Substitutions in a minibinder against a putative GcrA cell cycle regulator

The surface covered by the starting binder consisted of a short strand near the target's C-terminus and several neighbouring loops rich in proline and hydrophobic residues. The target was a putative GcrA cell cycle regulator from Alphaproteobacteria. The 63-residue binder paired its N-terminal strand with the target's strand and laid two helices across the loops. All structures and binding outcomes were computed, and none was tested experimentally.

Target sequence: MSWTEERIGKLRELWGQGMSASEIAELLGNVTRNAVIGKAHRLGLSGRPSPIKKKPTRGATILSLTERMCKWPVGDPKHPDFHFCGKPALPGMPYCAEHAALAYQPAKKREEERKFSVA

Starting binder: SPPYVMVAAPELTPEKLRETIRLLRREIRRLEREGKNPRQIRILRDALRTNRERLRVVMRAMQ

Backbone model:
């Protein structure tokens, strides 16, 4: 079965939600688990899918959080719907690009240069 | 490359940060008692450290 744009879009969505390749193959139909894995690799999708049956489209739970996920707390921590953003974090930062821009500012070049030249 | 400094963020109020810290500590203690998944404990400890540091920054900004 060929990979139409519709099926590719579905694969990308389900893969991003952490659905296993076996489950994706069953949902799409007419493809094997290995075909799903191969296509995902060719599309440049990173990471292995987690075997999450209930989709957490809104991010990462405390137990599913990884080193490379944005750790921005979303929602009320006292509420069961609390989660972390879960988008890919920038290298060396705890947040994705969007949240890192809110959480950090670069030191001003001028102020940094003054400190450097004090020595 | 220029260094980055942590700044107060609008959605991360002291209340939200304190509650997030409480939640992280609770889950870390639970995982430690279960004796499973030391990698997840390390990930959560790093998140805990970040939230504590951020709380200090926010509290200083509110002085």
């Amino acid at each position: 079965m060929s990979w139409t744009e519709e099926r590719i879009g579905k694969l990308r969505e389900l893969w991003g939600q952490g659905m296993s390749a076996s489950e994706i193959a069953e949902l799409l139909g007419n493809v094997t688990r290995n075909a799903v894995i191969g296509k995902a690799h060719r599309l440049g999708l990173s990471g292995r899918p987690s075997p999450i049956k209930k989709k957490p489209t809104r991010g990462a739970t405390i137990l599913s959080l990884t080193e490379r996920m944005c750790k921005w707390p979303v929602g009320d921590p006292k509420h069961p719907d609390f989660h972390f953003c879960g988008k890919p974090a920038l290298p060396g930062m705890p947040y994705c690009a969007e949240h890192a821009a809110l959480a950090y500012q670069p030191a001003k070049k001028r102020e940094e240069e003054r400190k450097f030249s004090v020595a | 490359s220029p260094p980055y400094v942590m700044v107060a963020a609008p959605e991360l109020t002291p209340e939200k940060l304190r509650e997030t810290i409480r939640l992280l500590r609770r889950e870390i203690r639970r995982l430690e008692r279960e004796g499973k998944n030391p990698r997840q404990i390390r990930i959560l400890r790093d998140a805990l450290r970040t939230n504590r540091e951020r709380l200090r920054v926010v509290m200083r900004a509110m002085q």

Each design was compared with its parent, the best design up to that point, and substitutions were carried forward only when they improved on it.

Design 1. In summary, M6Y+L24N was a large predicted setback. Binder M6, on the strand, had packed against target Y104, while L24, in the first helix, had only grazed target I62 and F84. The variant could not be placed reliably on the target. A bulkier strand residue or a polar amide beside hydrophobic groups might have been responsible, but the two were not tested separately.

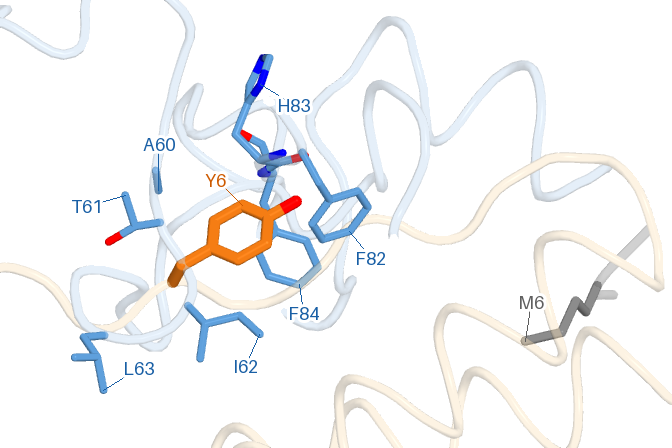
M6Y, with the variant overlaid on the earlier pose and target I62, L63, F82 and F84 drawn; in the close-ups, old side chains are gray, new ones orange and target residues blue. Only one of the repeated predictions is pictured each time, with dashes for its possible hydrogen bonds; some don't hold up in repeat predictions, and the text doesn't count them.

Design 2. V5R was expected to leave binding about as it was. This binder strand position kept its backbone hydrogen bond to target Q105, and arginine added a further hydrogen bond to that residue. Main-chain pairing probably mattered more here than side-chain identity.

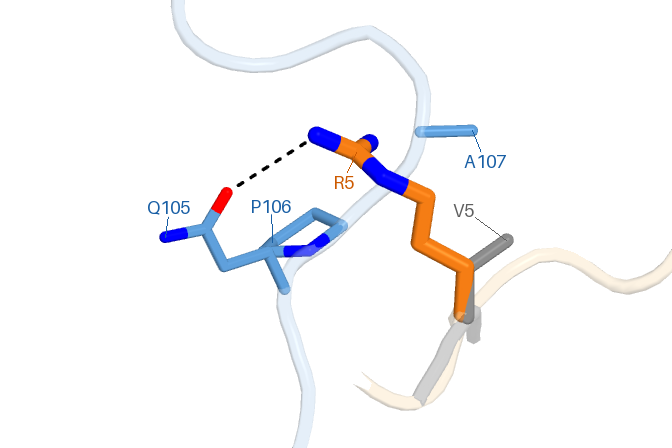
V5R with target Q105, P106 and A107.

Design 3. With E19V present, the binder's hold was predicted to loosen. In the first helix, glutamate had lain against target P77 and K78, whereas valine reached only P77. Binder E15 formed a salt bridge with K78, but the design still fell short. A long acidic side chain may suit this lysine better than valine, which also favors helices less.

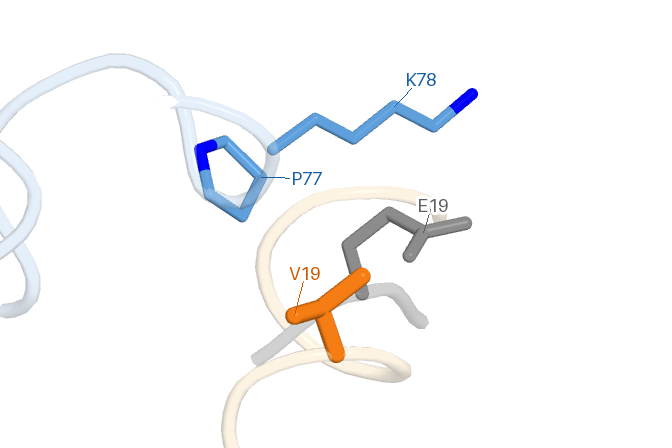
E19V with target P77 and K78.

Design 4. Against the target, the V7S variant was predicted to perform worse than the parent. Binder V7, just past the strand, had packed against target A103, Y104 and Q105. Serine kept the main-chain bond to A103 and added another hydrogen bond there, but packed only against Q105. The new polar contact apparently did not replace the lost nonpolar packing.

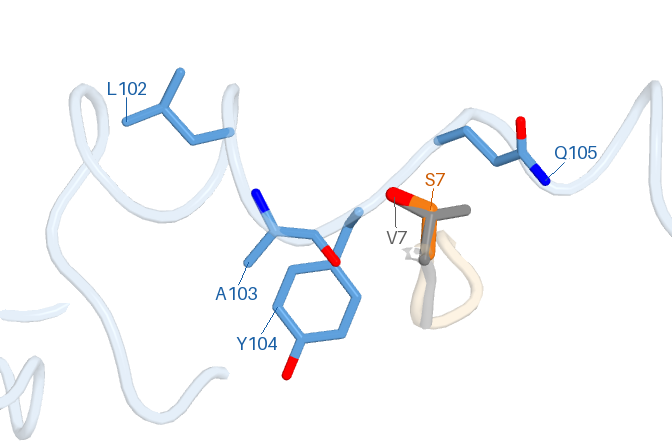
V7S with target A103, Y104 and Q105.

Design 5. As far as predicted binding went, Q40K was neutral. Binder Q40, in the second helix, had hydrogen-bonded to the backbone of target I62 and L65 and packed against L63. Lysine preserved these contacts and also bonded to the L63 backbone, suggesting that either flexible donor could serve this loop's carbonyls.

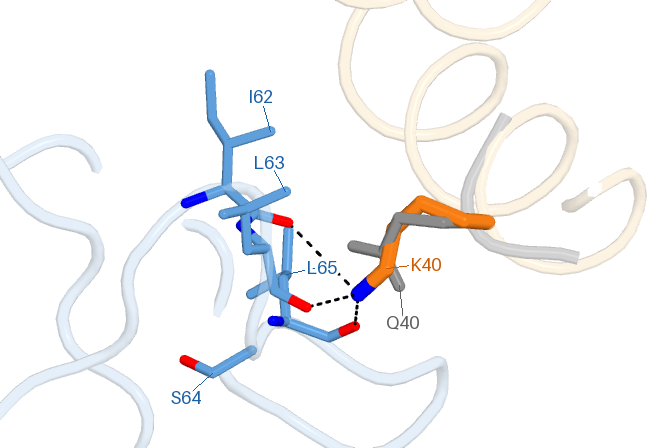
Q40K with target I62, L63, S64 and L65.

Design 6. T50R left the modelled hold far looser than the parent's. Binder T50, in the second helix, had rested against target P94, and with arginine no dependable arrangement of the complex emerged. A long, charged side chain may not fit where compact threonine met the proline ring.

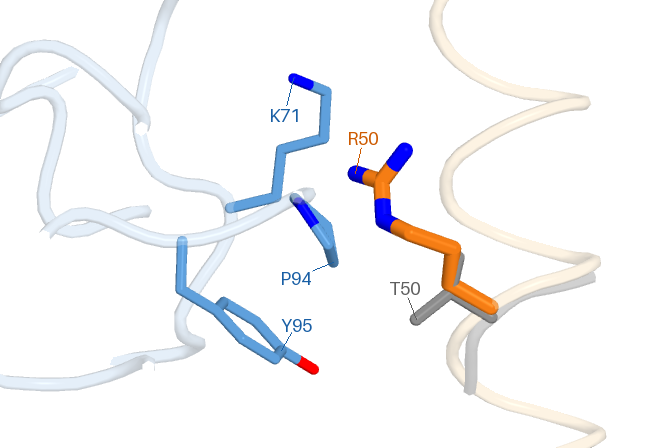
T50R, with the variant overlaid on the earlier pose, near target K71, P94 and Y95.

Design 7. Q40R amounted to a neutral change in the prediction. Arginine kept the hydrogen bond to the backbone of target L65 but lost glutamine's bond to I62 and its packing on L63. Binder T20 and L24 gained contacts while L23 and L31 lost some. One backbone bond may have sufficed, or the repacking may have compensated.

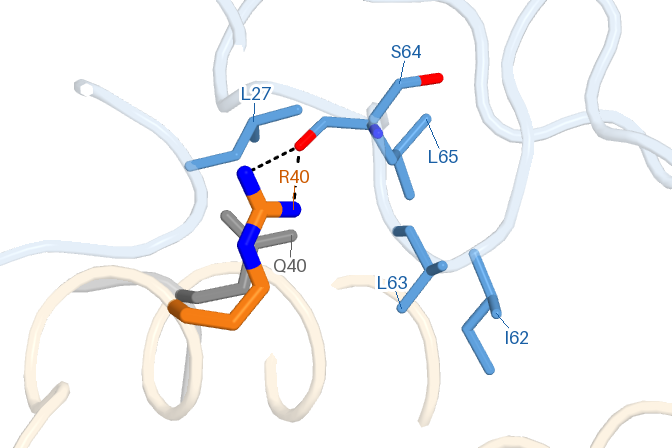
Q40R, with the old binder overlaid on the new pose, near target I62, L63 and L65.

Design 8. I43L was expected to weaken binding. In the binder's second helix, both isomers packed against target L65, T66 and E67, so the contacts did not explain the decline.

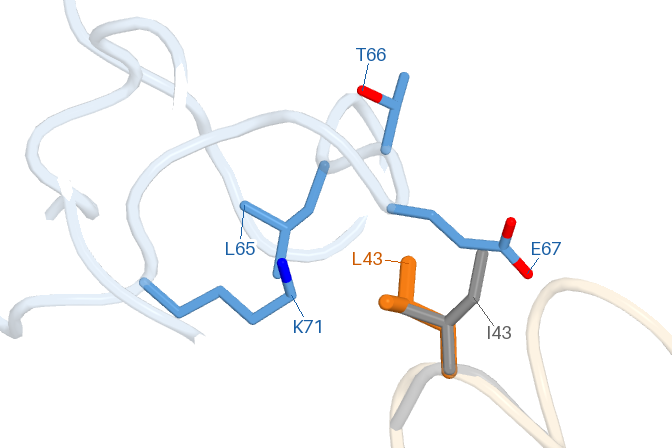
I43L, with the old binder overlaid on the new pose, near target L65, T66 and E67.

Design 9. Provided P3K was present, the hold was predicted to tighten. Just ahead of the binder's strand, lysine kept proline's backbone hydrogen bond to target A107 and made no new contact. A freer backbone or the added charge might have helped, although the contacts supported neither explanation directly. This design became the parent.

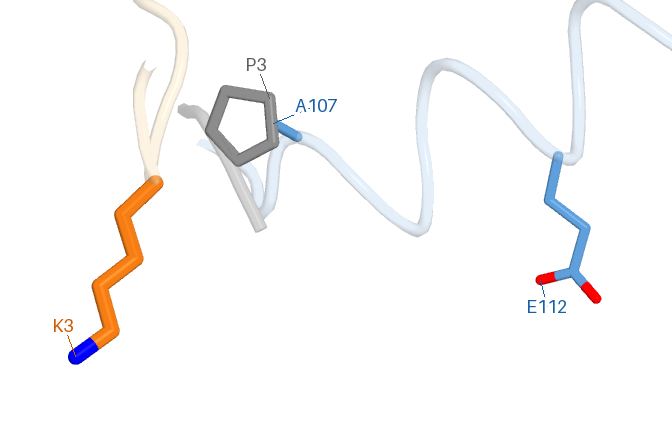
P3K with target A107 and E112.

Design 10. The K16Y variant outperformed the parent in the prediction. In the parent's first helix, K16 had packed against target P73 and bonded to its backbone. Tyrosine packed against P73, G75 and P77 and hydrogen-bonded to the backbone of P73, V74 and G75, while binder T20 gained contact with target F82. Aromatic rings pack well against proline, which plausibly suited this loop. K16Y was carried forward.

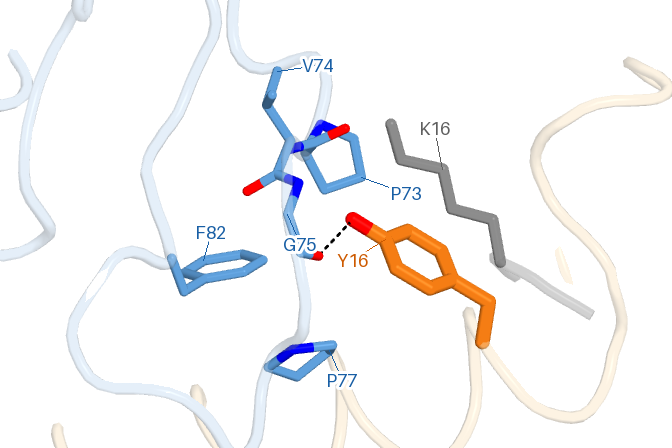
K16Y with target P73, V74, G75, P77 and F82.

Design 11. For predicted binding, N51M+R54Q was beneficial. In the second helix, N51 had scarcely reached target P73, whereas methionine packed against both P73 and Y95. Glutamine at binder position 54 kept arginine's hydrogen bond to Y95 but gave up its contacts with target A103. Binder L24, A47 and T50 also gained packing. Better nonpolar coverage was a plausible cause, although neither substitution was isolated. Both were carried forward.

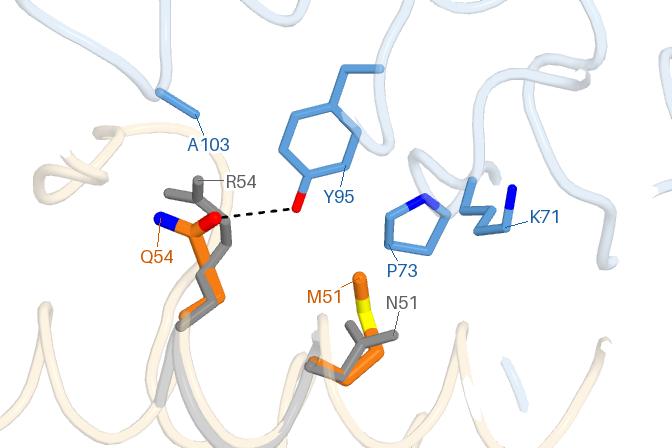
N51M+R54Q, with the old binder overlaid on the new pose, near target P73, Y95 and A103.

Design 12. E11D+M62Q left the modelled hold much as it was. In the parent, binder loop residue E11 had touched target P49, and M62, at the end of the second helix, had contacted target G38, H41 and R42. Neither replacement made a steady contact, and binder A8 and P10 lost theirs with target W15, R33 and I37. This N-terminal region of the target therefore seemed to contribute little.

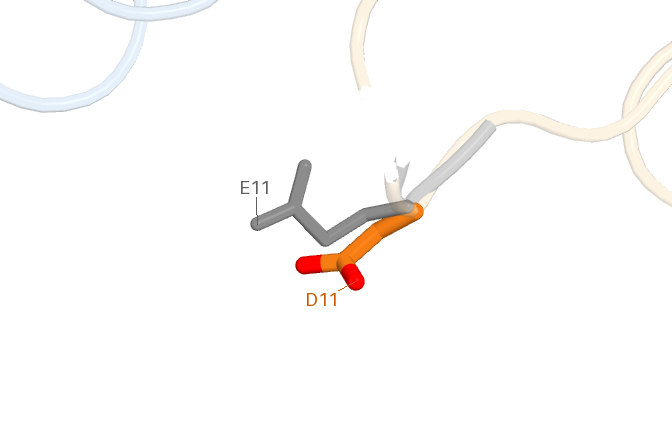
E11D, with the old binder overlaid on the new pose and no target residue near enough to draw.

Design 13. Overall, A47L was a neutral change by computation. In the second helix, leucine retained alanine's packing against target K71 and extended to F84. However, binder L24 lost contact with F84, T20 lost target F82, and Y16 lost a hydrogen bond. The extra bulk appeared to redistribute packing without a net gain.

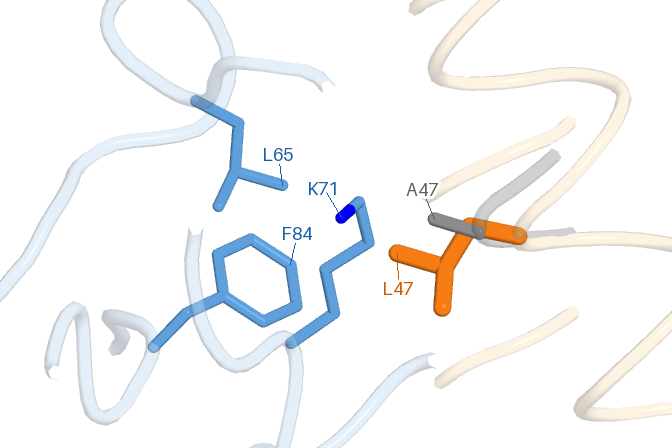
A47L with target L65, K71 and F84.

Design 14. A61S was expected to leave binding essentially unchanged. Near the binder's C-terminus, alanine had only brushed target N34, G38 and R42, and serine made no lasting contact. Binder A8 and P10 again lost their contacts with the target's N-terminal region, consistent with that patch being peripheral.

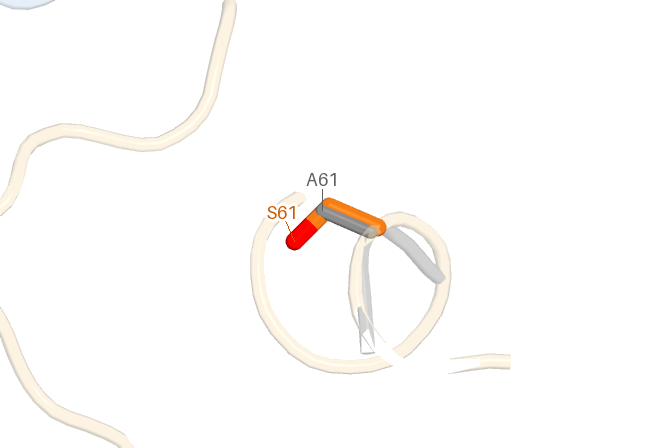
A61S, with the old binder overlaid on the new pose and no target residue near enough to draw.

Design 15. With Q40W in place, the predicted hold loosened. Tryptophan still packed against target L63 but made none of the hydrogen bonds that glutamine formed in this parent with the backbone of I62, L63 and L65. A new salt bridge from binder R42 to target E67 did not make up the difference. Since lysine and arginine had been tolerated, the site seemed to need a flexible donor able to reach the backbone.

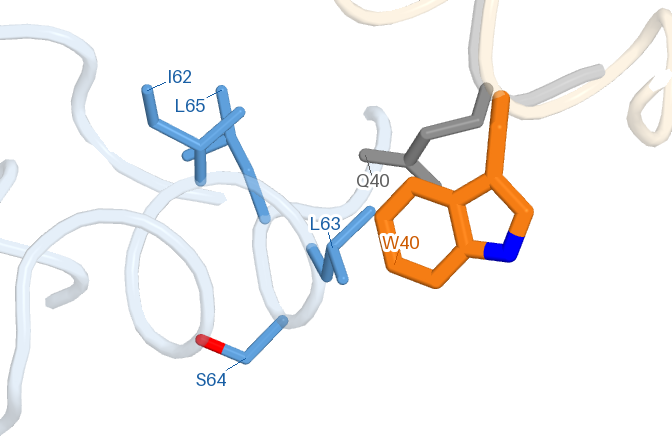
Q40W with target I62, L63, S64 and L65.

Design 16. Against the target, the I43R variant was modelled as on par with the parent. Arginine kept isoleucine's packing on target T66, lost L65, and replaced packing on E67 with a salt bridge. Charge pairing may have offset the lost nonpolar contact, an option unavailable to leucine in design 8.

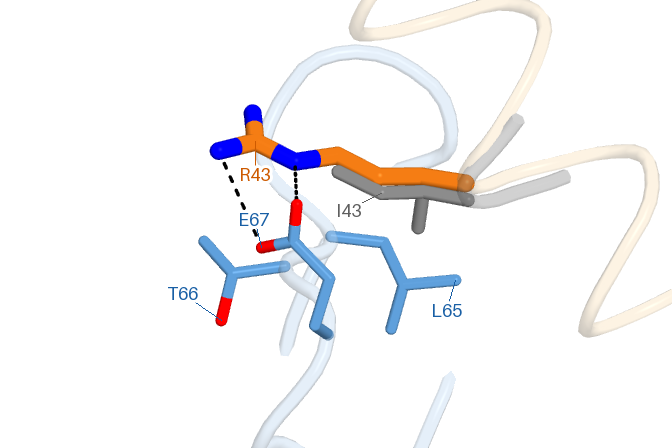
I43R with target L65, T66 and E67.

Design 17. Y16F was neutral as far as predicted binding was concerned. Phenylalanine still packed against target P73 and P77, but lost tyrosine's backbone hydrogen bonds and its packing on target P49 and G75. This suggested that the gain in design 10 came mainly from the ring rather than the hydroxyl.

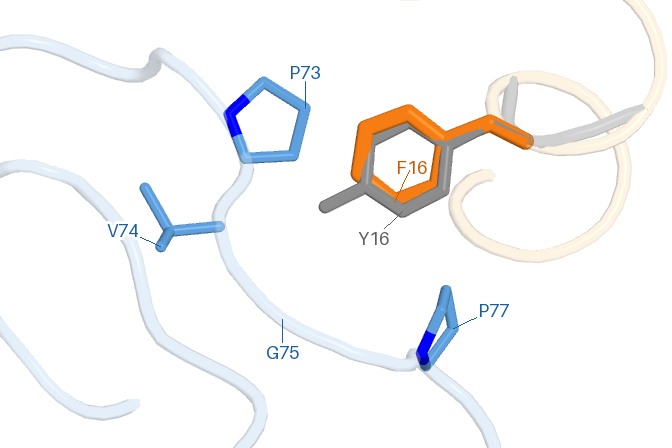
Y16F, with the old binder overlaid on the new pose, near target P73, V74, G75 and P77.

Design 18. T13P+T20I left the computed hold comparable to the parent's. In the loop before the first helix, proline kept threonine's contact with target G47 but lost S46. Within the helix, isoleucine added target P73 and P77 to the existing contact with F82. Binder Y16 lost two hydrogen bonds and M51 lost target Y95, so gains and losses may have cancelled.

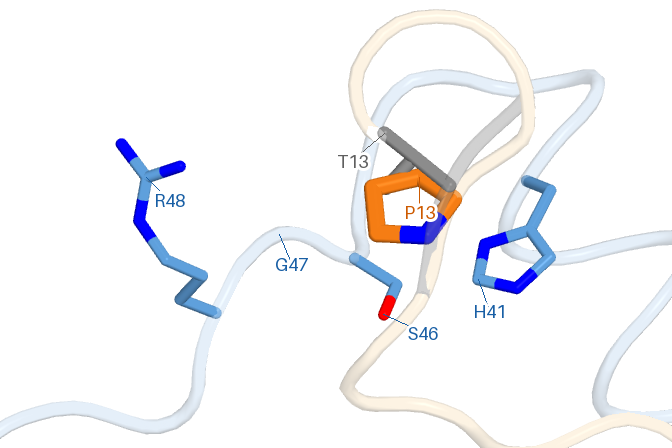
T13P with target H41, S46, G47 and R48.

The best design overall was design 11, carrying P3K+K16Y+N51M+R54Q. It was predicted to bind far better than the starting design, with a confidently modelled interface.

Final binder: SPKYVMVAAPELTPEYLRETIRLLRREIRRLEREGKNPRQIRILRDALRTMREQLRVVMRAMQ

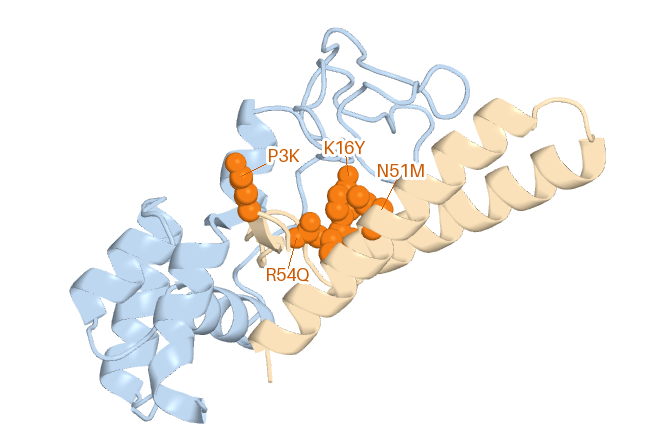
The final complex, with the target in pale blue, the binder in pale orange and side chains that differ from the start as orange spheres.

Taken together, the predictions favored a binder that paired its backbone with target A103, Q105 and A107, with nonpolar V7 packed beside Y104 and lysine rather than proline at position 3. They favored an aromatic ring at binder position 16 against target P73 and P77, and glutamate over valine at 19, beside target K78. In the second helix, they favored a flexible hydrogen-bond donor at 40 for the target's I62–L65 backbone, isoleucine or arginine at 43, and compact threonine at 50 against target P94. M51 and Q54, as a pair, suited the surface around target P73 and Y95. Contacts with the target's N-terminal region appeared dispensable. The substitutions to avoid were V7S, E19V, Q40W and I43L, and especially T50R and the combination M6Y+L24N.